Designing a minibinder against a probable chorismate pyruvate-lyase

The target is a probable chorismate pyruvate-lyase from Gammaproteobacteria.

Target sequence: MNQTGFGRHRREPHWHSPTAVQQARVPAQRLDWLLDNGSLTRRLVAACEGVFQVAPLGQGWRRPLLNEAGVLGMRPAHYAWVREVHLLCGKQPWVFARTVIPPHTLGGRRRRLARLGNKPLGAVLFADCSMRRSPVQIARLRPGQWLFDAATAPLAETPAEIWGRRSLFYLDGHPLLVNEIFLPGLGE

Starting binder sequence: MTEKERKAVRRKELEAELEELNVQYAAVNRRVWAAGKMTDETVQEEMDIMDKIFDVLDQMNAL

Predicted structure:
Amino acid sequence: MNQTGFGRHRREPHWHSPTAVQQARVPAQRLDWLLDNGSLTRRLVAACEGVFQVAPLGQGWRRPLLNEAGVLGMRPAHYAWVREVHLLCGKQPWVFARTVIPPHTLGGRRRRLARLGNKPLGAVLFADCSMRRSPVQIARLRPGQWLFDAATAPLAETPAEIWGRRSLFYLDGHPLLVNEIFLPGLGE
Amino acid sequence: MTEKERKAVRRKELEAELEELNVQYAAVNRRVWAAGKMTDETVQEEMDIMDKIFDVLDQMNAL
Repeated sequence: MNQTGFGRHRREPHWHSPTAVQQARVPAQRLDWLLDNGSLTRRLVAACEGVFQVAPLGQGWRRPLLNEAGVLGMRPAHYAWVREVHLLCGKQPWVFARTVIPPHTLGGRRRRLARLGNKPLGAVLFADCSMRRSPVQIARLRPGQWLFDAATAPLAETPAEIWGRRSLFYLDGHPLLVNEIFLPGLGE
Repeated sequence: MTEKERKAVRRKELEAELEELNVQYAAVNRRVWAAGKMTDETVQEEMDIMDKIFDVLDQMNAL
């Protein structure tokens, strides 16, 4: 169901602040992960009994999703740097991460964000003394939404729903958006 | 051709150029990954492609 009525647009998740009502809808084993204000990368490494890895899925200059453009304060017709990865414990995908970076954010020293390769984004962000982070928003994701389909494409079984969060990060006052979608294997 | 039509044609040309640059950038990254290291040549290649990308983006934004 495409709200724009053009048939080529994918449905987008409904992002909300994690009010008490919204938190009550989240499975208990996911709530703590969704609301953690620390480094997700550090937490995943600590929880993983195997080898933590970043598996790049794709990157390039692309138009953001409409909700992404909105929260970033950019025009939907403009291009952003987009990077998608799975964060793995061993071979198990635990998190799908989609980063959206407006061109102005990639100026100067911040250009290194386009060269991460298999380096976890959190390691760069949380080491940067200029970093500021917005409060998280959370969403339930379901099959047929673009972000759900992208996050779950390589999974052997498609779950009925998954949960994700997003935050704005600021480096030197310039924004970037990080979507983190928690997959069924998380913590296993 | 109207100004609106000229801008639309130019935007399509720039979008096609950007897609080609996305392909070139991905190819460099695949080579770096396969080699397991960055050389001075590879660093320069990535920088050159990125500079072209920003030039294309600047032109698009000026339309």

None of these binders has been made or tested, and every structure and binding effect is a prediction.

What does W33→M, in the binder's first helix, do to predicted binding?

Result: The candidate comes out ahead in the prediction. Tryptophan rests against target P56, and methionine keeps that contact while also reaching target N118. A slimmer, flexible side chain may fit this site more easily. This candidate becomes the reference, the design on which further mutations are made and judged.

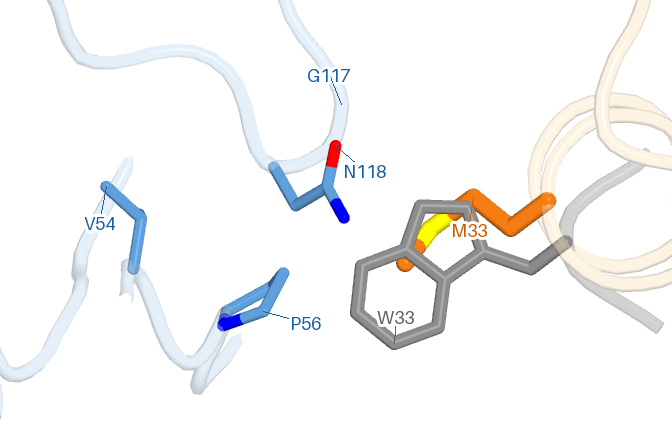
W33→M, with the old side chain in gray, the new one in orange, and target V54, P56, G117 and N118 in blue. Dashes in these pictures mark polar contacts in a single prediction; the discussion ignores those that don't recur across predictions.

How does E46→W, in the binder's second helix, compare with the reference?

Result: Computed binding goes down sharply. Glutamate lies against target R115 and forms a salt bridge with it, whereas tryptophan touches target A114 and R115 but has no charge to offer. Its bulk, perhaps with the lost pairing, is a likely cause. E46 stays.

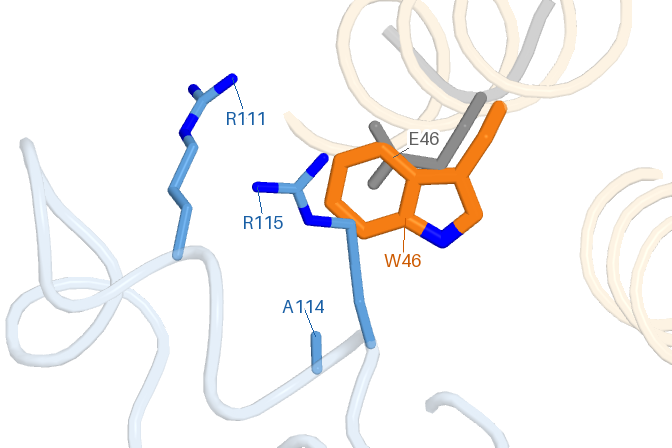
E46→W beside target R111, A114 and R115.

What happens with Y25→F in the first helix?

Result: The predicted effect is negative, and Y25 is kept. Either ring sits against target W81, but phenylalanine lacks the hydroxyl and loses the hydrogen bond to the backbone of target A114. That bond probably helps anchor the helix.

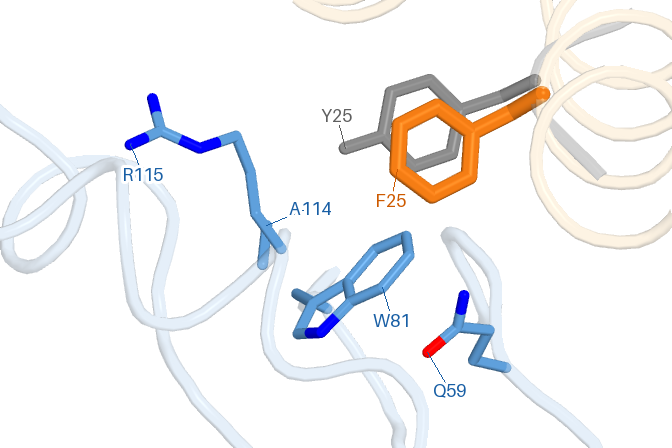
Y25→F with target Q59, W81, A114 and R115.

How does the pair M50→I/D51→Y fare in the second helix?

Result: It is strongly disfavored by the calculation and is dropped. In the reference, binder M50 touches target W61, and binder D51 forms a salt bridge with target R111. The mutations introduce a branched side chain and remove a negative charge, but the candidate cannot be placed reliably on the target, and neither can be singled out.

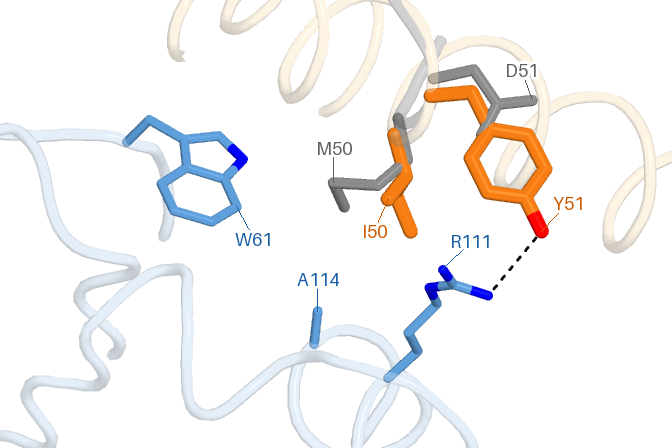
M50→I/D51→Y near target W61, R111 and A114.

What about M50→Y/N61→H, also in the second helix?

Result: This candidate comes out far behind in the prediction, so the reference stands. Before the change, binder M50 meets target W61, while binder N61 only grazes target H78. Afterward, no dependable bound arrangement emerges. A rigid ring might crowd the space that methionine fills, though the pair does not isolate that effect.

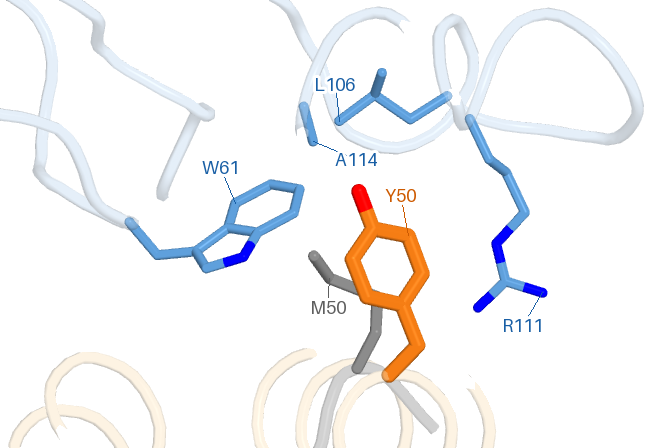
M50→Y among target W61, L106, R111 and A114.

Does L18→Y, in the first helix, change the prediction?

Result: Computed binding goes down steeply, and L18 remains. Leucine nestles against target W61 and Y79, offering a compact nonpolar surface to their rings. Tyrosine may be too large for that spot, but the candidate's position on the target is too uncertain to show it.

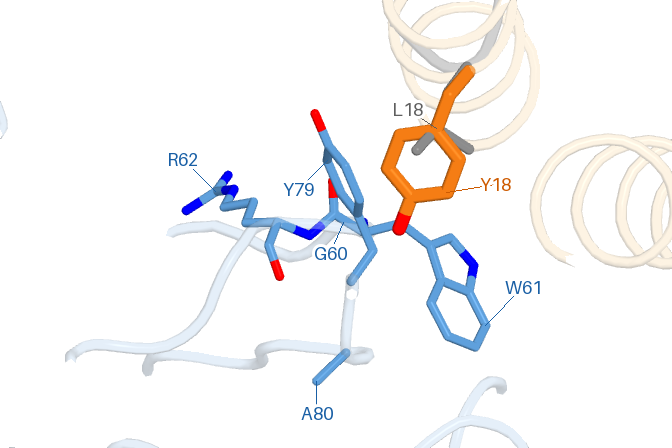
L18→Y overlaid on the earlier design's pose, with target G60, W61, R62, Y79 and A80.

What is the effect of Y25→M in the first helix?

Result: The predicted effect is strongly negative. Methionine loses the hydrogen bond to the target A114 backbone and scarcely reaches target W81. A new contact between binder F54 and target L106 does not compensate. Since phenylalanine costs less here, the ring seems to matter as well as the hydroxyl. Y25 stays.

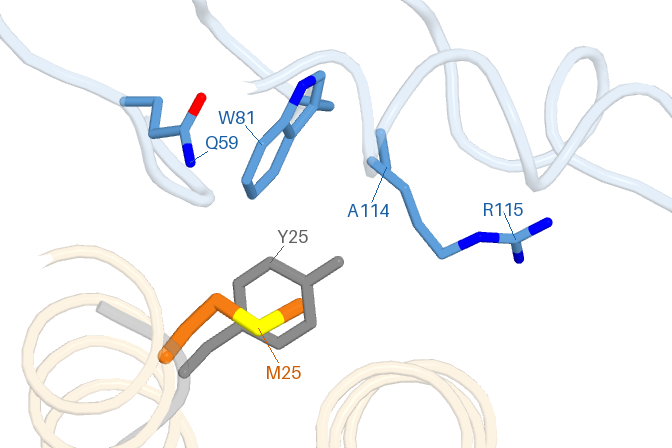
Y25→M with target Q59, W81, A114 and R115.

Where does M47→D, in the second helix, leave the design?

Result: It comes out far ahead in the prediction. Methionine has no lasting contact with the target, whereas aspartate forms salt bridges with target R111 and R115. These arginines lie about a helical turn apart, and a carboxylate able to pair with both plausibly explains the gain. The reference now carries W33→M/M47→D.

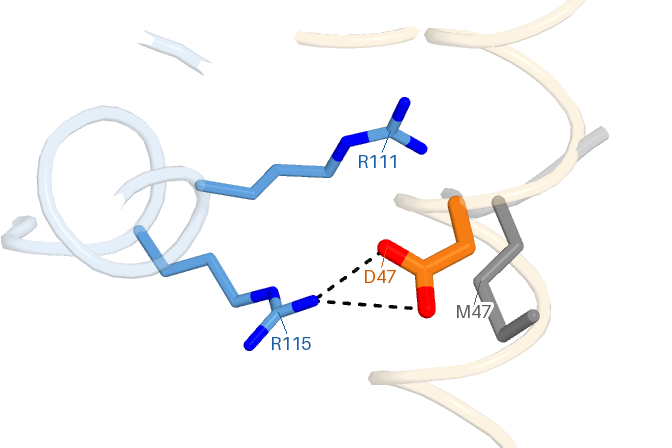
M47→D beside target R111 and R115.

How does the calculation treat F54→R in the second helix?

Result: The mutation is disfavored by the calculation and is not kept. Phenylalanine lies against target W61, P103 and R111, while arginine only brushes target P103, L106 and G107. Binder M33 also loses touch with target P56. A positive charge is probably ill suited to this largely nonpolar patch beside a target arginine.

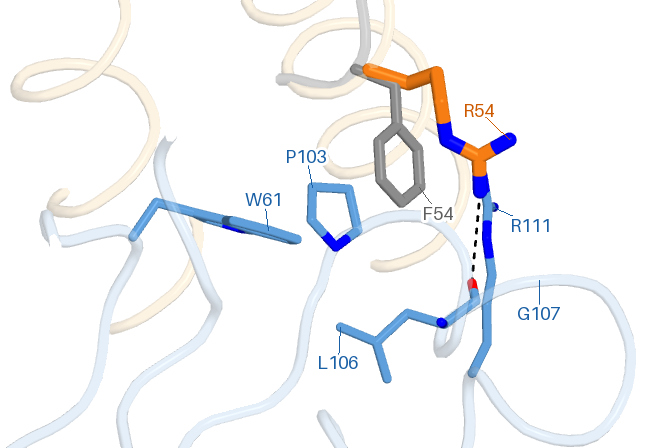
F54→R among target W61, P103, L106, G107 and R111.

What follows from N22→L in the first helix?

Result: Computed binding goes down by a wide margin, so N22 is retained. Asparagine fits against target G60 and W61 and hydrogen-bonds to the W61 backbone. Leucine is similar in size, but its side chain cannot make that bond, which may be why the candidate finds no convincing placement.

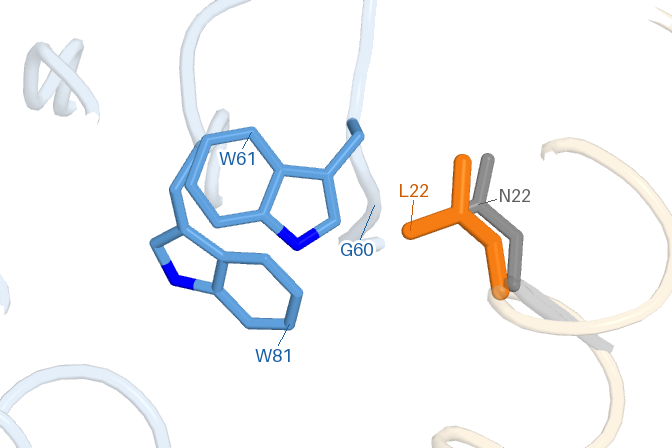
N22→L overlaid on the earlier design's pose, with target G60, W61 and W81.

How does Y25→H/E46→A, one mutation in each helix, compare?

Result: The pair comes out behind in the prediction and is set aside. Histidine keeps the contact with target W81 and the bond to the target A114 backbone, and adds a hydrogen bond to target W61, but no longer packs against A114. Alanine still touches target R115, without a salt bridge. Binder M50 also shifts from target W61 to A114 and R115. The cost could come from either mutation or both.

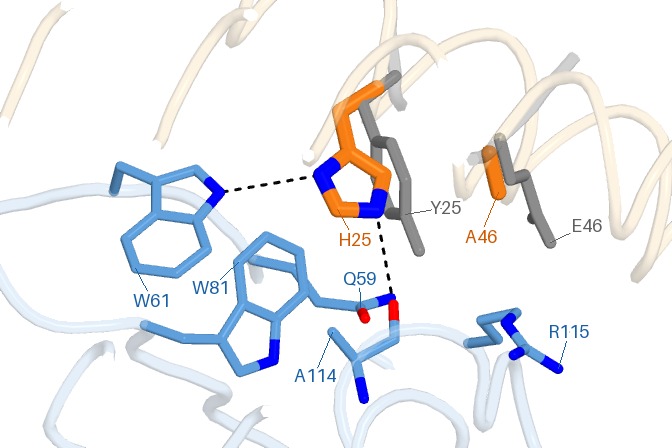
Y25→H/E46→A with target Q59, W61, W81, A114 and R115.

What does D47→G do in the second helix?

Result: The predicted effect is large and negative. The salt bridges to target R111 and R115 vanish, leaving only a glancing contact with R111. Glycine may also loosen the helix, but methionine suits helices and likewise trails aspartate, so charge is the likelier explanation. D47 stays.

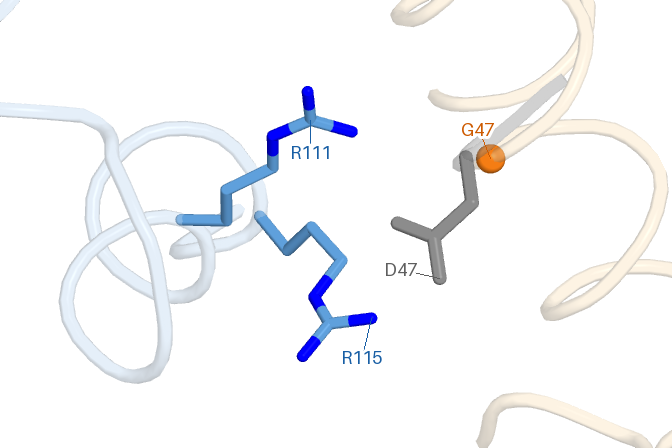
D47→G beside target R111 and R115.

What comes of N29→T/I53→A, in the first and second helices respectively?

Result: The pair is favored by the calculation, and both mutations join the reference. Threonine preserves the hydrogen bond to target Q59, and alanine still touches target W61. Elsewhere, binder E15 gains a hydrogen bond to target Y79 and binder M50 reaches target W81, while binder E46 draws away from target R115. The helices may settle a little differently, but the contacts do not reveal which mutation is responsible.

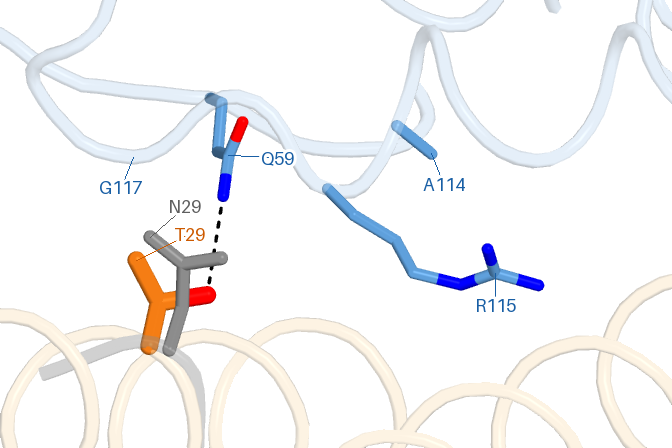
N29→T with target Q59, A114, R115 and G117.

How does L57→V/N61→H fare toward the end of the second helix?

Result: Computed binding is about unchanged, and the reference stands. The shorter valine keeps target W61 but gives up target Y79 and P103. Where asparagine simply rests on target H78, histidine touches H78 and Y79 and hydrogen-bonds to H78 and the Y79 backbone. The gains and losses may cancel, or both may be small.

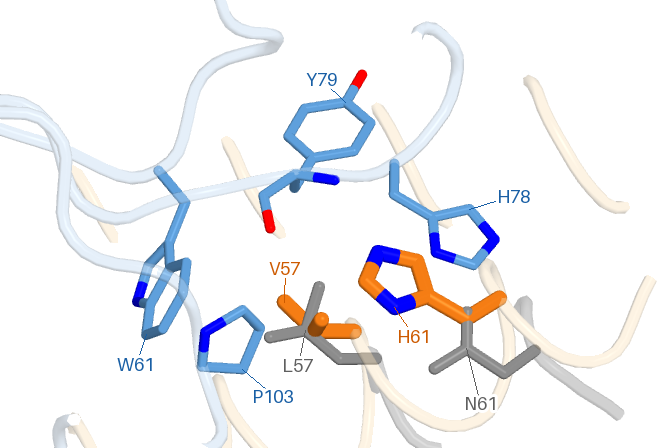
L57→V/N61→H near target W61, H78, Y79 and P103.

What happens when neighbors in the second helix change together, as in E46→H/D47→E?

Result: The candidate comes out roughly level in the prediction and is not adopted. Binder E46 hardly reaches target R115 in this reference, and histidine settles against it. Glutamate at binder position 47 maintains the salt bridges to target R111 and R115 and also lies along R111. Either acid appears able to serve there.

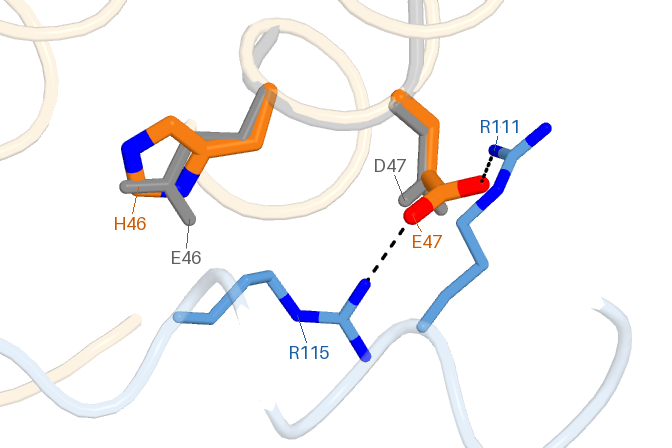
E46→H/D47→E beside target R111 and R115.

What is the effect of M33→H/F54→V, one in each helix?

Result: The predicted effect is about neutral, so neither is kept. Methionine's contacts with target P56, G117 and N118 dwindle to a light touch on N118, and valine holds none of phenylalanine's contacts. Binder T29 also loses its bond to target Q59. Meanwhile, binder E46 returns to target R115, and binder D47 gains a backbone-mediated hydrogen bond with target R111. The contacts do not readily explain why so much lost packing costs so little.

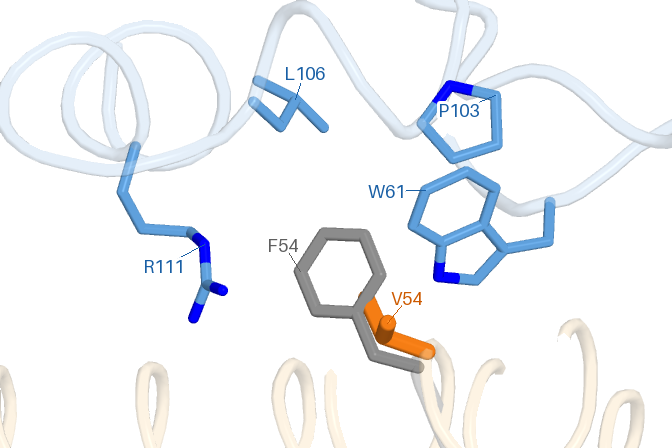
F54→V among target W61, P103, L106 and R111.

Does N61→A, near the binder's C-terminus, alter predicted binding?

Result: The calculation has no clear preference, and N61 stays. Asparagine rests against target H78, while alanine makes no persistent contact, suggesting that this interaction contributes little.

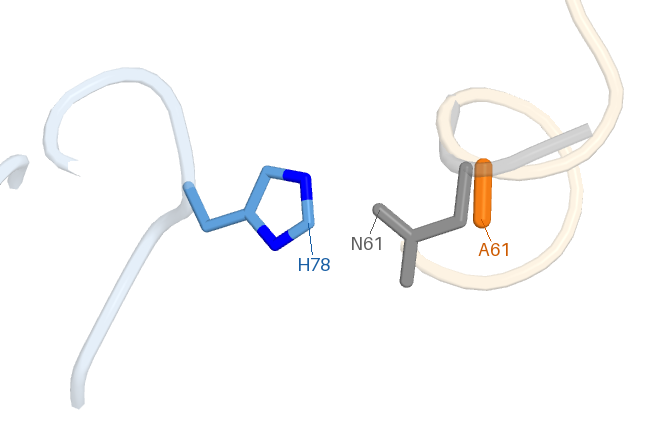
N61→A beside target H78.

The best design in the series carries W33→M/M47→D/N29→T/I53→A. It comes out far ahead of the start in the prediction, and its interface is modelled with confidence.

Final binder sequence: MTEKERKAVRRKELEAELEELNVQYAAVTRRVMAAGKMTDETVQEEDDIMDKAFDVLDQMNAL

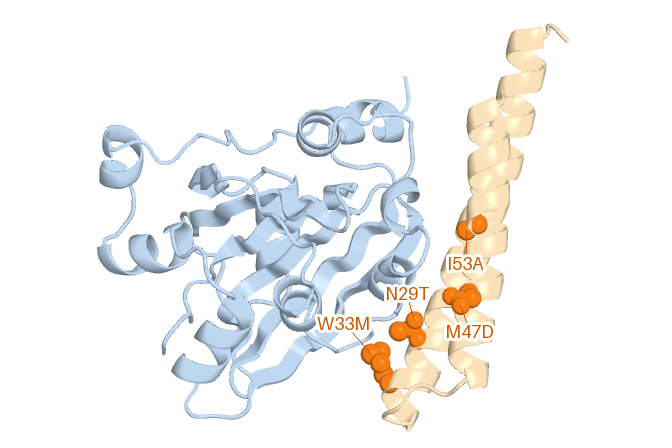
The whole final complex, with the target in pale blue, the binder in pale orange, and side chains that differ from the start as orange spheres.

The predictions favor a binder that answers target R111 and R115 with negative charge. The clearest preference is for an acid at binder position 47: aspartate, or apparently glutamate. Binder D51 also pairs with target R111, although its contribution is not isolated.

Along the first helix, the predictions favor compact, nonpolar L18 against target W61 and Y79, N22 bonded to the target W61 backbone, and Y25 with its ring on target W81 and its hydroxyl at the target A114 backbone. Methionine is preferred to tryptophan at binder position 33, and binder T29 and A53 are favored as a pair. Binder M50, F54 and L57 complete the nonpolar cover over target W61, though valine at 54 or 57 is tolerated in the combinations tried. Binder position 61 appears permissive.

The calculations argue against tyrosine at binder position 18, tryptophan at 46, arginine at 54, and losing the hydrogen-bonding groups at 22 and 25 or the acid at 47. Both pairs that replace binder M50 are strongly disfavored, so keeping that methionine is the cautious choice.